Designing a minibinder for a bacterial HotDog domain protein

A loop phenylalanine, with methionines and other nonpolar residues nearby, marks the site we are considering on a bacterial HotDog ACOT-type domain-containing protein. Our binder has 63 residues. All structures and binding effects here come from computational prediction, and none from laboratory measurement.

Target sequence: MAELMLPAQANPAGFVHGGELMKMMDNAAGVAAARHSHTNVVTVLVNDIHFMHPVMVGSLVLINAHITYVRRSSMEVRVEVETEHISEEKRVKALTAYYTMVAVDEQGRPVEVPPLTVYTEEEIRLFKEGQERYEARKRQQK

Starting binder: MSEYVKELLKKVMRLMKELGYSEEKRQKTYKEAESKPPGMAAQMLQFILANLEKLKKKQEKNQ

Modelled complex:
């Protein structure tokens, strides 16, 4: 997904409001999760948030969201944001976060999701990391 | 640290404490905000605040 950042989304110094970024990433995560589960989904939490570069007005924002881990009704989605100035083809990583999404039925009840098939070493690594985050959350409250 | 960033940080720290975040997690967020230029710190804190406010609404609905 790619989107141009407009002045209405930013403060006078040209920094896109962080809440706008949260909304865009949540939407991307929701689409990825819903395509996997074939259900409505809700965001439960967002963790491992890393800001590496500011997102500025006039930049192109590229958002990639893909499922990294599933368990029962729960799905973890890694969301990666890159920015580039529209006149240049130089992309920089701006931020990453992991969104935990839950598949729900029409009454808001959790629904079991299809299994996730992983093939590459990177996918396997991300799956193991997601399992660790899930288990840490289960032991703990955050 | 700018006055605006300080105000955002106060809100984030208060909400994290209300939602049960550990002192370690709260301190890590505080240090990350201090280490960034003001504009970037504000962007990060606005993101985190949006996340925390969403979590607060969900907790209130379930309680």

The starting binder, our first working design, lays its third helix against the target near that phenylalanine, Phe51. Each variant is made from the working design and compared with it.

Problem. Binder Met44, in the third helix, touches target Phe51. Does M44F impair binding?

Solution. Yes, predicted binding is impaired, and Met44 stays. The new ring still meets target Phe51, so perhaps flexible methionine simply fits this space better.

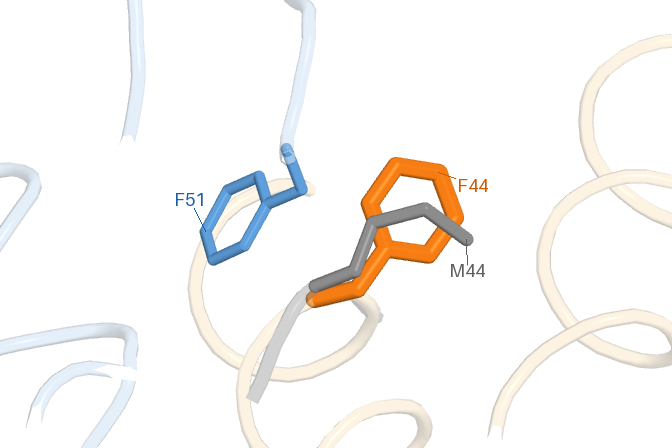
M44F beside target Phe51, with the old side chain gray, the new one orange and the target blue. These views use one predicted model apiece and draw its polar contacts as dashes; the text follows the consensus of the predictions, so the two can differ.

Problem. One turn earlier, binder Met40 lies against the target loop of Phe51, Met52, His53 and Pro54. Is M40F worth making?

Solution. Probably, yes: a gain in binding is predicted, and M40F joins the working design. The ring meets the same residues, plausibly offering them a broader, firmer surface. Target Phe51 also gains contact with binder Ile48 and loses it with binder Gln43.

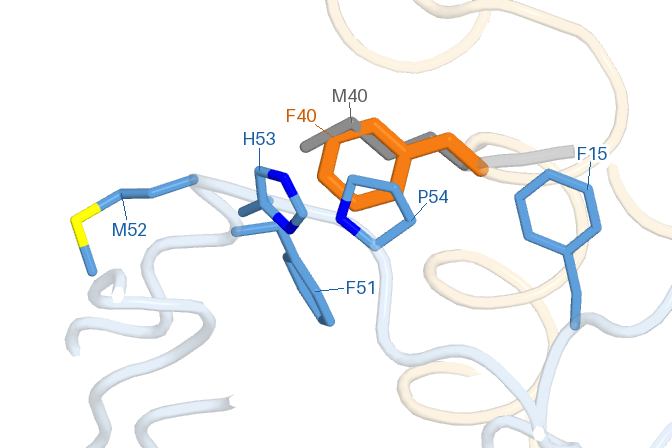
M40F with target Phe15 and Phe51 through Pro54.

Problem. Binder Ile48, also in the third helix, now touches target Phe51. Might the I48L variant bind more poorly?

Solution. Yes, poorer binding is expected, so we keep Ile48. Leucine still reaches target Phe51, and binder Lys25 even gains a salt bridge to target Asp48. The contacts offer no clear explanation.

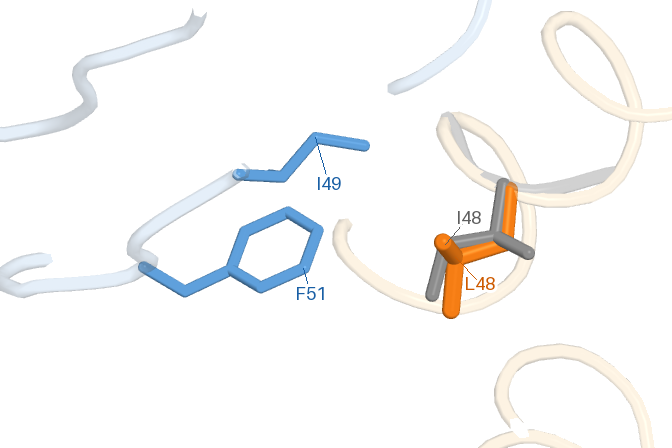
I48L with target Ile49 and Phe51.

Problem. Binder Gln43 hydrogen-bonds to the backbone of target Val16 and Val55 and touches target Leu21, while its helix neighbor Met44 meets target Phe51. Should we expect Q43I+M44I to boost binding?

Solution. No, expect a steep decline; neither change is kept. The binder can no longer be placed reliably on the target. Isoleucine cannot make glutamine's side-chain hydrogen bonds, a plausible cause, but we cannot separate the two changes.

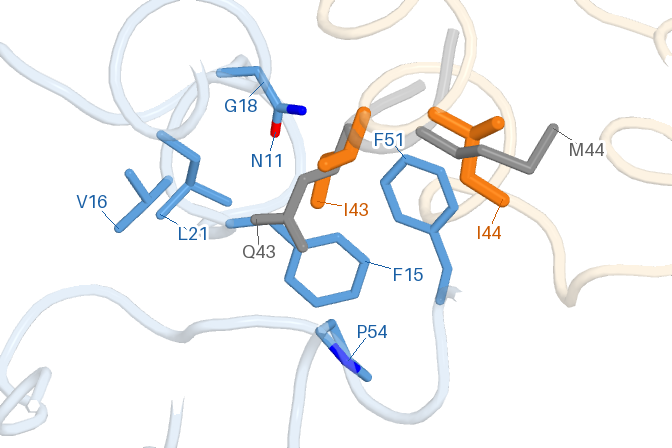
Q43I+M44I with target residues including Val16, Leu21 and Phe51.

Problem. Late in the third helix, binder Leu55 grazes target Val44, and binder Lys58 hydrogen-bonds to the backbone of target Thr43. Does L55Q+K58F outperform the working design?

Solution. It does in the prediction, and both changes are carried forward. Binder Gln55 meets target Leu45, binder Phe58 rests on target Val44, and binder Asn51 gains a hydrogen bond to the backbone of target Val46. Better coverage of this nonpolar stretch may be the reason, though neither change can claim the credit alone.

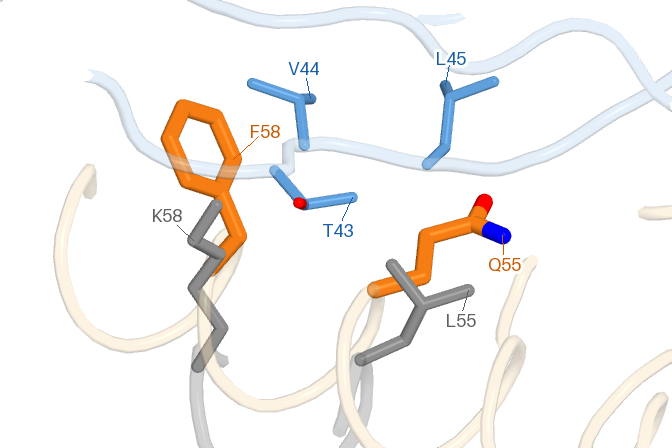
L55Q+K58F with target Thr43, Val44 and Leu45.

Problem. In the same helix, binder Gly39 scarcely reaches target Phe15, while binder Gln46 hydrogen-bonds to target His17 and the Gly18 backbone. Assume G39E+Q46E is introduced. Is binding predicted to drop?

Solution. No, it is predicted to stay about level, and the working design stands. Binder Glu46 retains those bonds, and binder Glu39 hydrogen-bonds to target Asn11 and touches target Ala13 and Phe15. Binder Ile48, however, leaves target Phe51, so gains and losses may cancel.

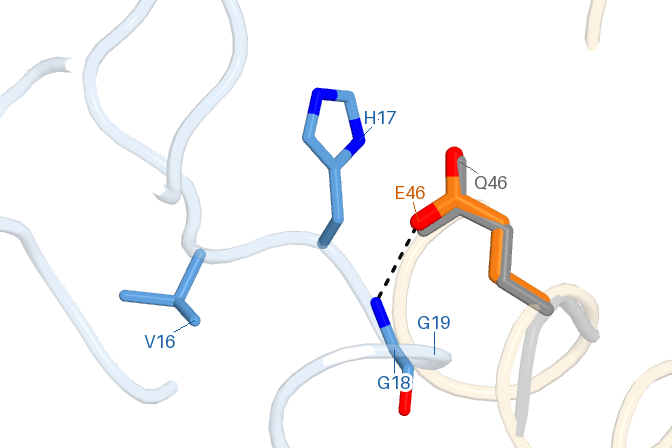
Q46E with target Val16 through Gly19.

Problem. Midway along the helix, binder Phe47 sits among target Gly18, Leu21, Met22, Met25, Ile49, Phe51 and Leu95. Does F47S impair binding?

Solution. Yes, modelled binding suffers, and Phe47 remains. Serine hydrogen-bonds to the backbone of target Gly18 but reaches none of target Leu21, Met25, Ile49 or Leu95. A polar bond probably cannot repay the emptying of a hydrophobic pocket.

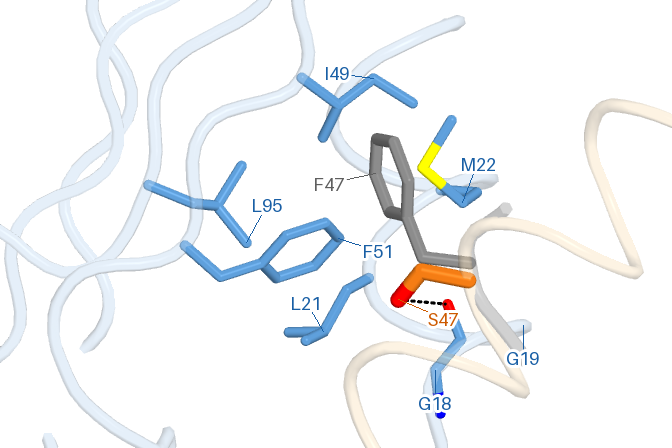
F47S with target residues including Gly18, Leu21, Met22 and Leu95.

Problem. Binder Gln46 bonds to target His17 and Gly18, and binder Ile48 leans on target Phe51. Is Q46E+I48L worth making?

Solution. Probably not; binding is predicted to fall, and we discard the pair. Both new residues keep the old partners, so the contacts reveal little. Suspicion falls on I48L, which is unfavorable alone in an earlier working design.

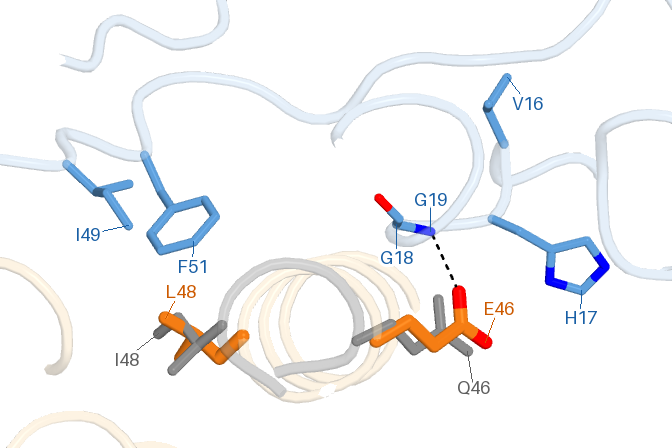
Q46E+I48L with target Val16 through Gly19, Ile49 and Phe51.

Problem. Return to binder Met44, beside target Phe51. Might the M44W variant bind more poorly?

Solution. Yes, poorer binding is expected, and methionine stays. Tryptophan still touches target Phe51, but binder Ile48 loses that contact and binder Gln43 gains it. Together with M44F, this suggests that a rigid ring here crowds its neighbors.

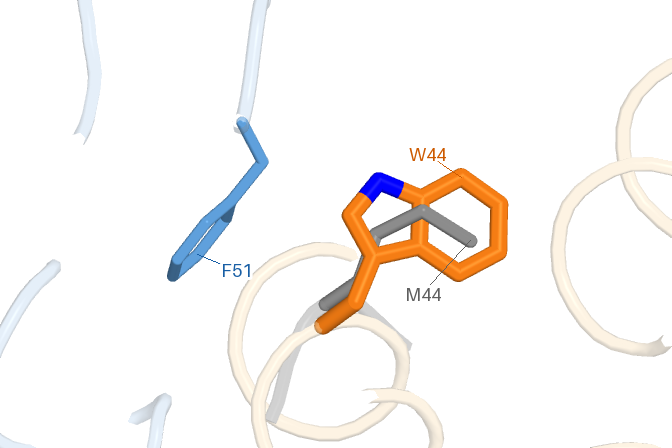
M44W with target Phe51.

Problem. Binder Gly39 has only a glancing contact with target Phe15. Should we expect G39E alone to boost binding?

Solution. No, expect about the same binding; glycine is retained. Glutamate again bonds to target Asn11 and meets target Ala13 and Phe15, while binder Ile48 parts from target Phe51. The cost of drawing a charge out of water may offset the added contacts.

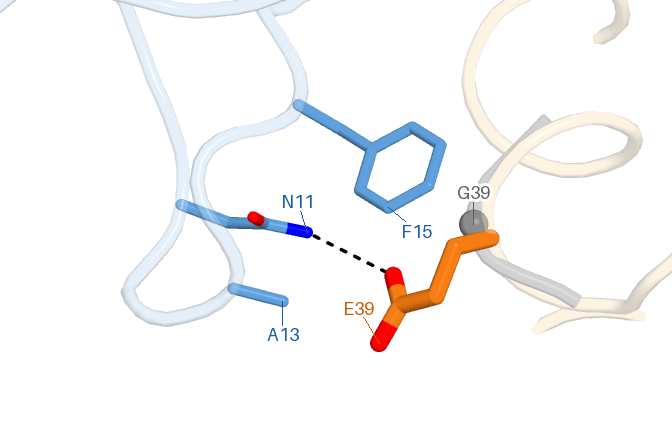
G39E with target Asn11, Ala13 and Phe15.

Problem. Binder Asn51, a turn beyond Phe47, touches target Met22 and Val46 and bonds to the latter's backbone. Is it correct that N51M outperforms the working design?

Solution. Correct, as predicted binding improves, and N51M is adopted. Methionine gives up the hydrogen bond but keeps both neighbors and reaches target Ile49, so these greasy surroundings seem to prefer a nonpolar chain. Binder Gln46 also gains a hydrogen bond to target Asn11.

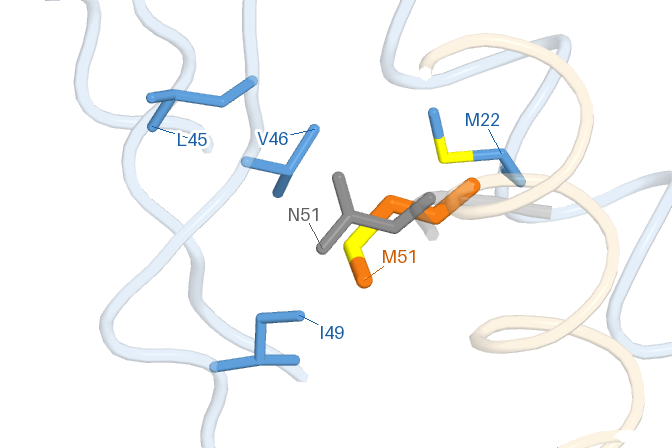
N51M with target Met22, Leu45, Val46 and Ile49.

Problem. Binder Lys36, in a loop, hydrogen-bonds to the backbone of target Phe51, and binder Lys54, in the third helix, touches target Thr43 and forms a salt bridge with target Asp26. Assume K36W+K54T is introduced. Is binding predicted to drop?

Solution. Yes, it is predicted to drop, so both lysines stay. Tryptophan only brushes target Phe51 and Met52, and threonine keeps just target Thr43. The lost hydrogen bond, the lost salt bridge or both could be responsible.

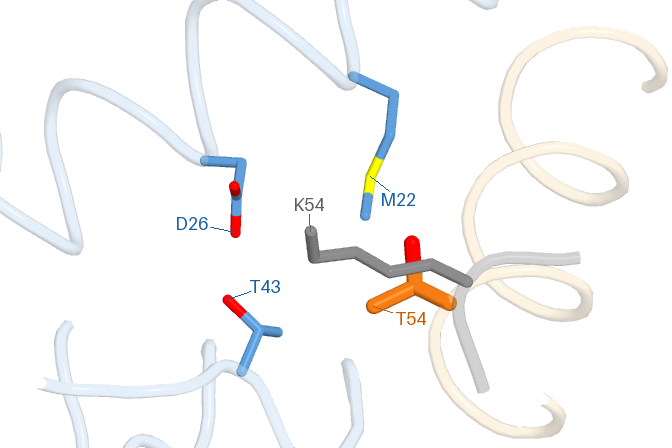
K54T with target Met22, Asp26 and Thr43.

Problem. Binder Gln46 now lies against target His17 and Gly18, bonding to target Asn11 and the Gly18 backbone. Does Q46I impair binding?

Solution. Yes, predicted binding is severely impaired, and Gln46 stays. Isoleucine still touches target His17 and Gly18 but forms neither bond. Since glutamate appears tolerated alongside G39E, this position probably needs a side chain that can hydrogen-bond.

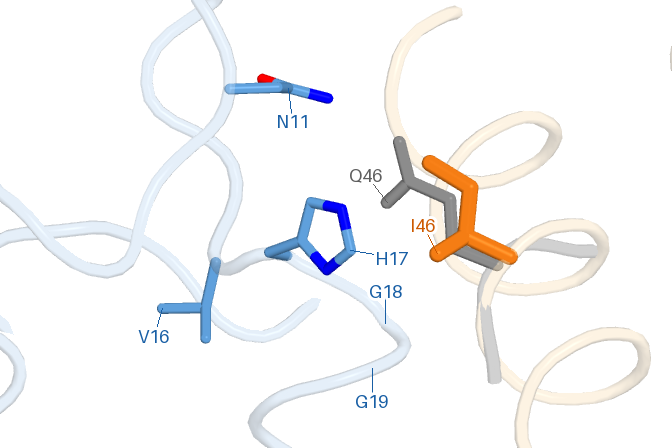
Q46I with target Asn11 and Val16 through Gly19.

Problem. Binder Lys25, in the second helix, just reaches target Gln140, while binder Phe40 covers the target loop from Phe51 to Pro54. Is K25M+F40N worth making?

Solution. Probably not; binding is predicted to fall sharply, and we keep neither. The binder settles in a different orientation, with its Met25 against target Gln9, Ala10 and His17 and its Asn40 lacking a consistent partner. Losing the ring may remove an anchor, although K25M could contribute.

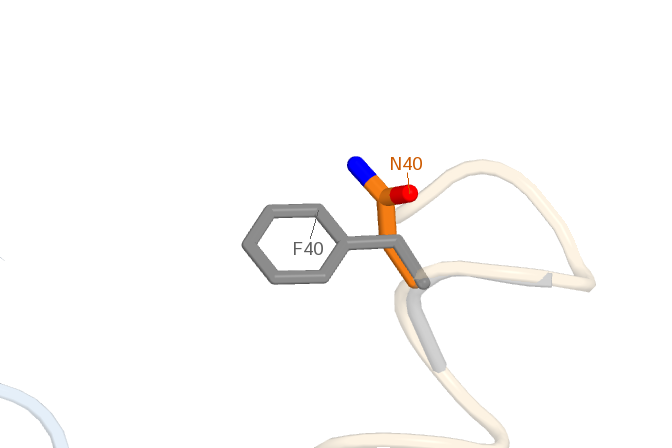
F40N, with the old binder overlaid on the new placement and no target residue near enough to draw.

Problem. Binder Gly39 still skims target Phe15. With N51M now in place, might the G39E variant bind more poorly?

Solution. Yes, poorer binding is expected this time, and Gly39 remains. Glutamate touches only target Phe15, and neither it nor binder Gln46 bonds to target Asn11. That may explain why the same change fares differently in a new background.

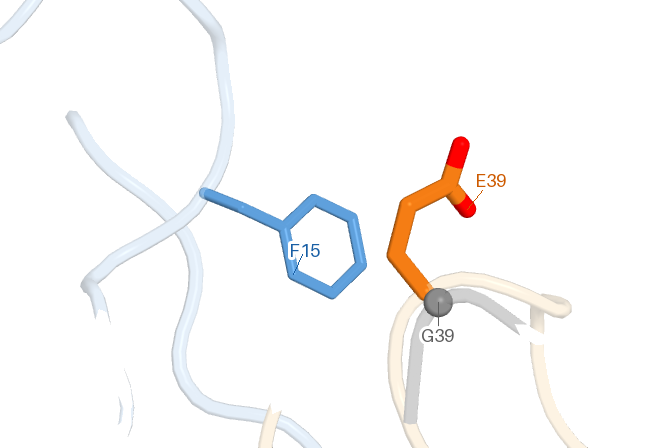
G39E with target Phe15.

Problem. Binder Ile48 still rests against target Phe51. Should we expect I48W to boost binding?

Solution. No, expect little difference, so Ile48 stays. Tryptophan reaches target Ile49 as well as Phe51. There appears to be room for it, yet leucine fares worse here, so size alone does not explain this position.

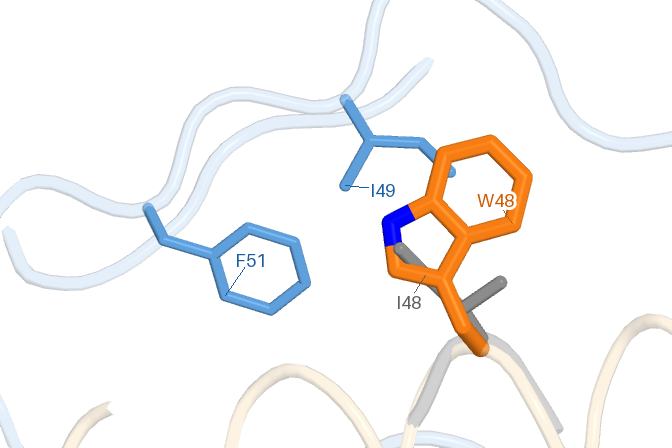
I48W with target Ile49 and Phe51.

Problem. Binder Phe40 lies across target Phe51, Met52, His53 and Pro54. Is it correct that F40Y outperforms the working design?

Solution. No, it is predicted to underperform, and Phe40 is kept. Tyrosine hydrogen-bonds to the backbone of target Met52 and His53 but loses the close fit against target Phe51 and Met52, while binder Gln46 loses its bond to target Asn11. Satisfying the hydroxyl may pull the ring from its seat.

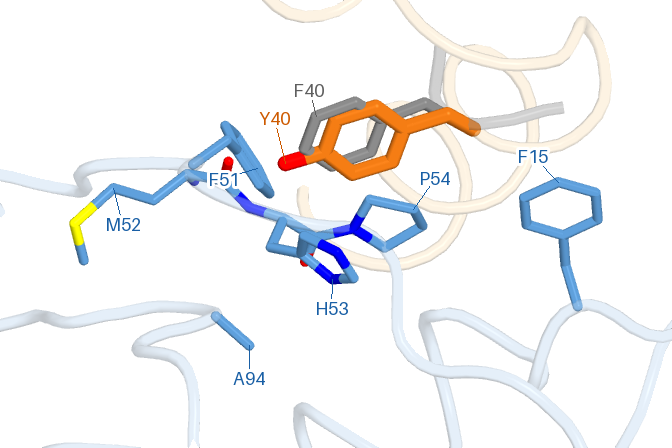
F40Y with target Phe15, Phe51 through Pro54, and Ala94.

The best design overall carries M40F+N51M+L55Q+K58F. It is predicted to bind far better than the starting binder, with a confidently modelled interface.

Final binder: MSEYVKELLKKVMRLMKELGYSEEKRQKTYKEAESKPPGFAAQMLQFILAMLEKQKKFQEKNQ

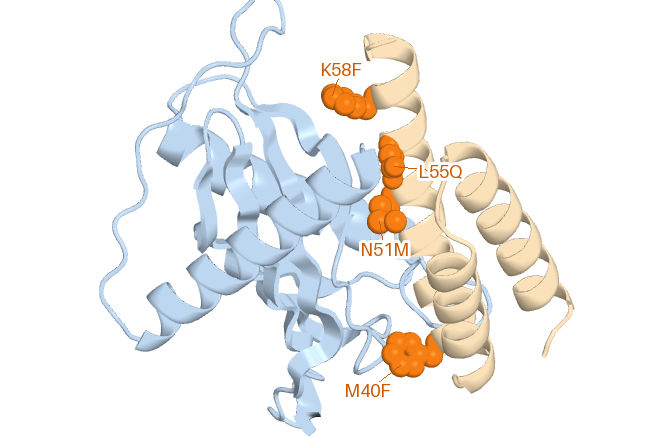
The final complex, with the target pale blue, the binder pale orange and side chains that differ from the start as orange spheres.

What, then, does this target want? The predictions favor a helix with a hydrophobic core of contacts: binder Phe40 on the target's Phe51 loop, binder Phe47 in the pocket, and binder Met51 against target Met22, Val46 and Ile49. Beside target Phe51, they favor flexible methionine at binder position 44 and isoleucine or tryptophan at 48. Binder Gln55 and Phe58 are favored as a pair, with the ring on target Val44.

The predictions also favor keeping the binder's polar contacts: Gln46 most clearly and, judging from paired changes only, Gln43 and Lys36 on the target backbone and Lys54 opposite target Asp26. On the binder, they argue against rings at 44, leucine at 48, serine at 47, isoleucine at 46 and polar groups at 40, while glutamate at 39 is neutral at best.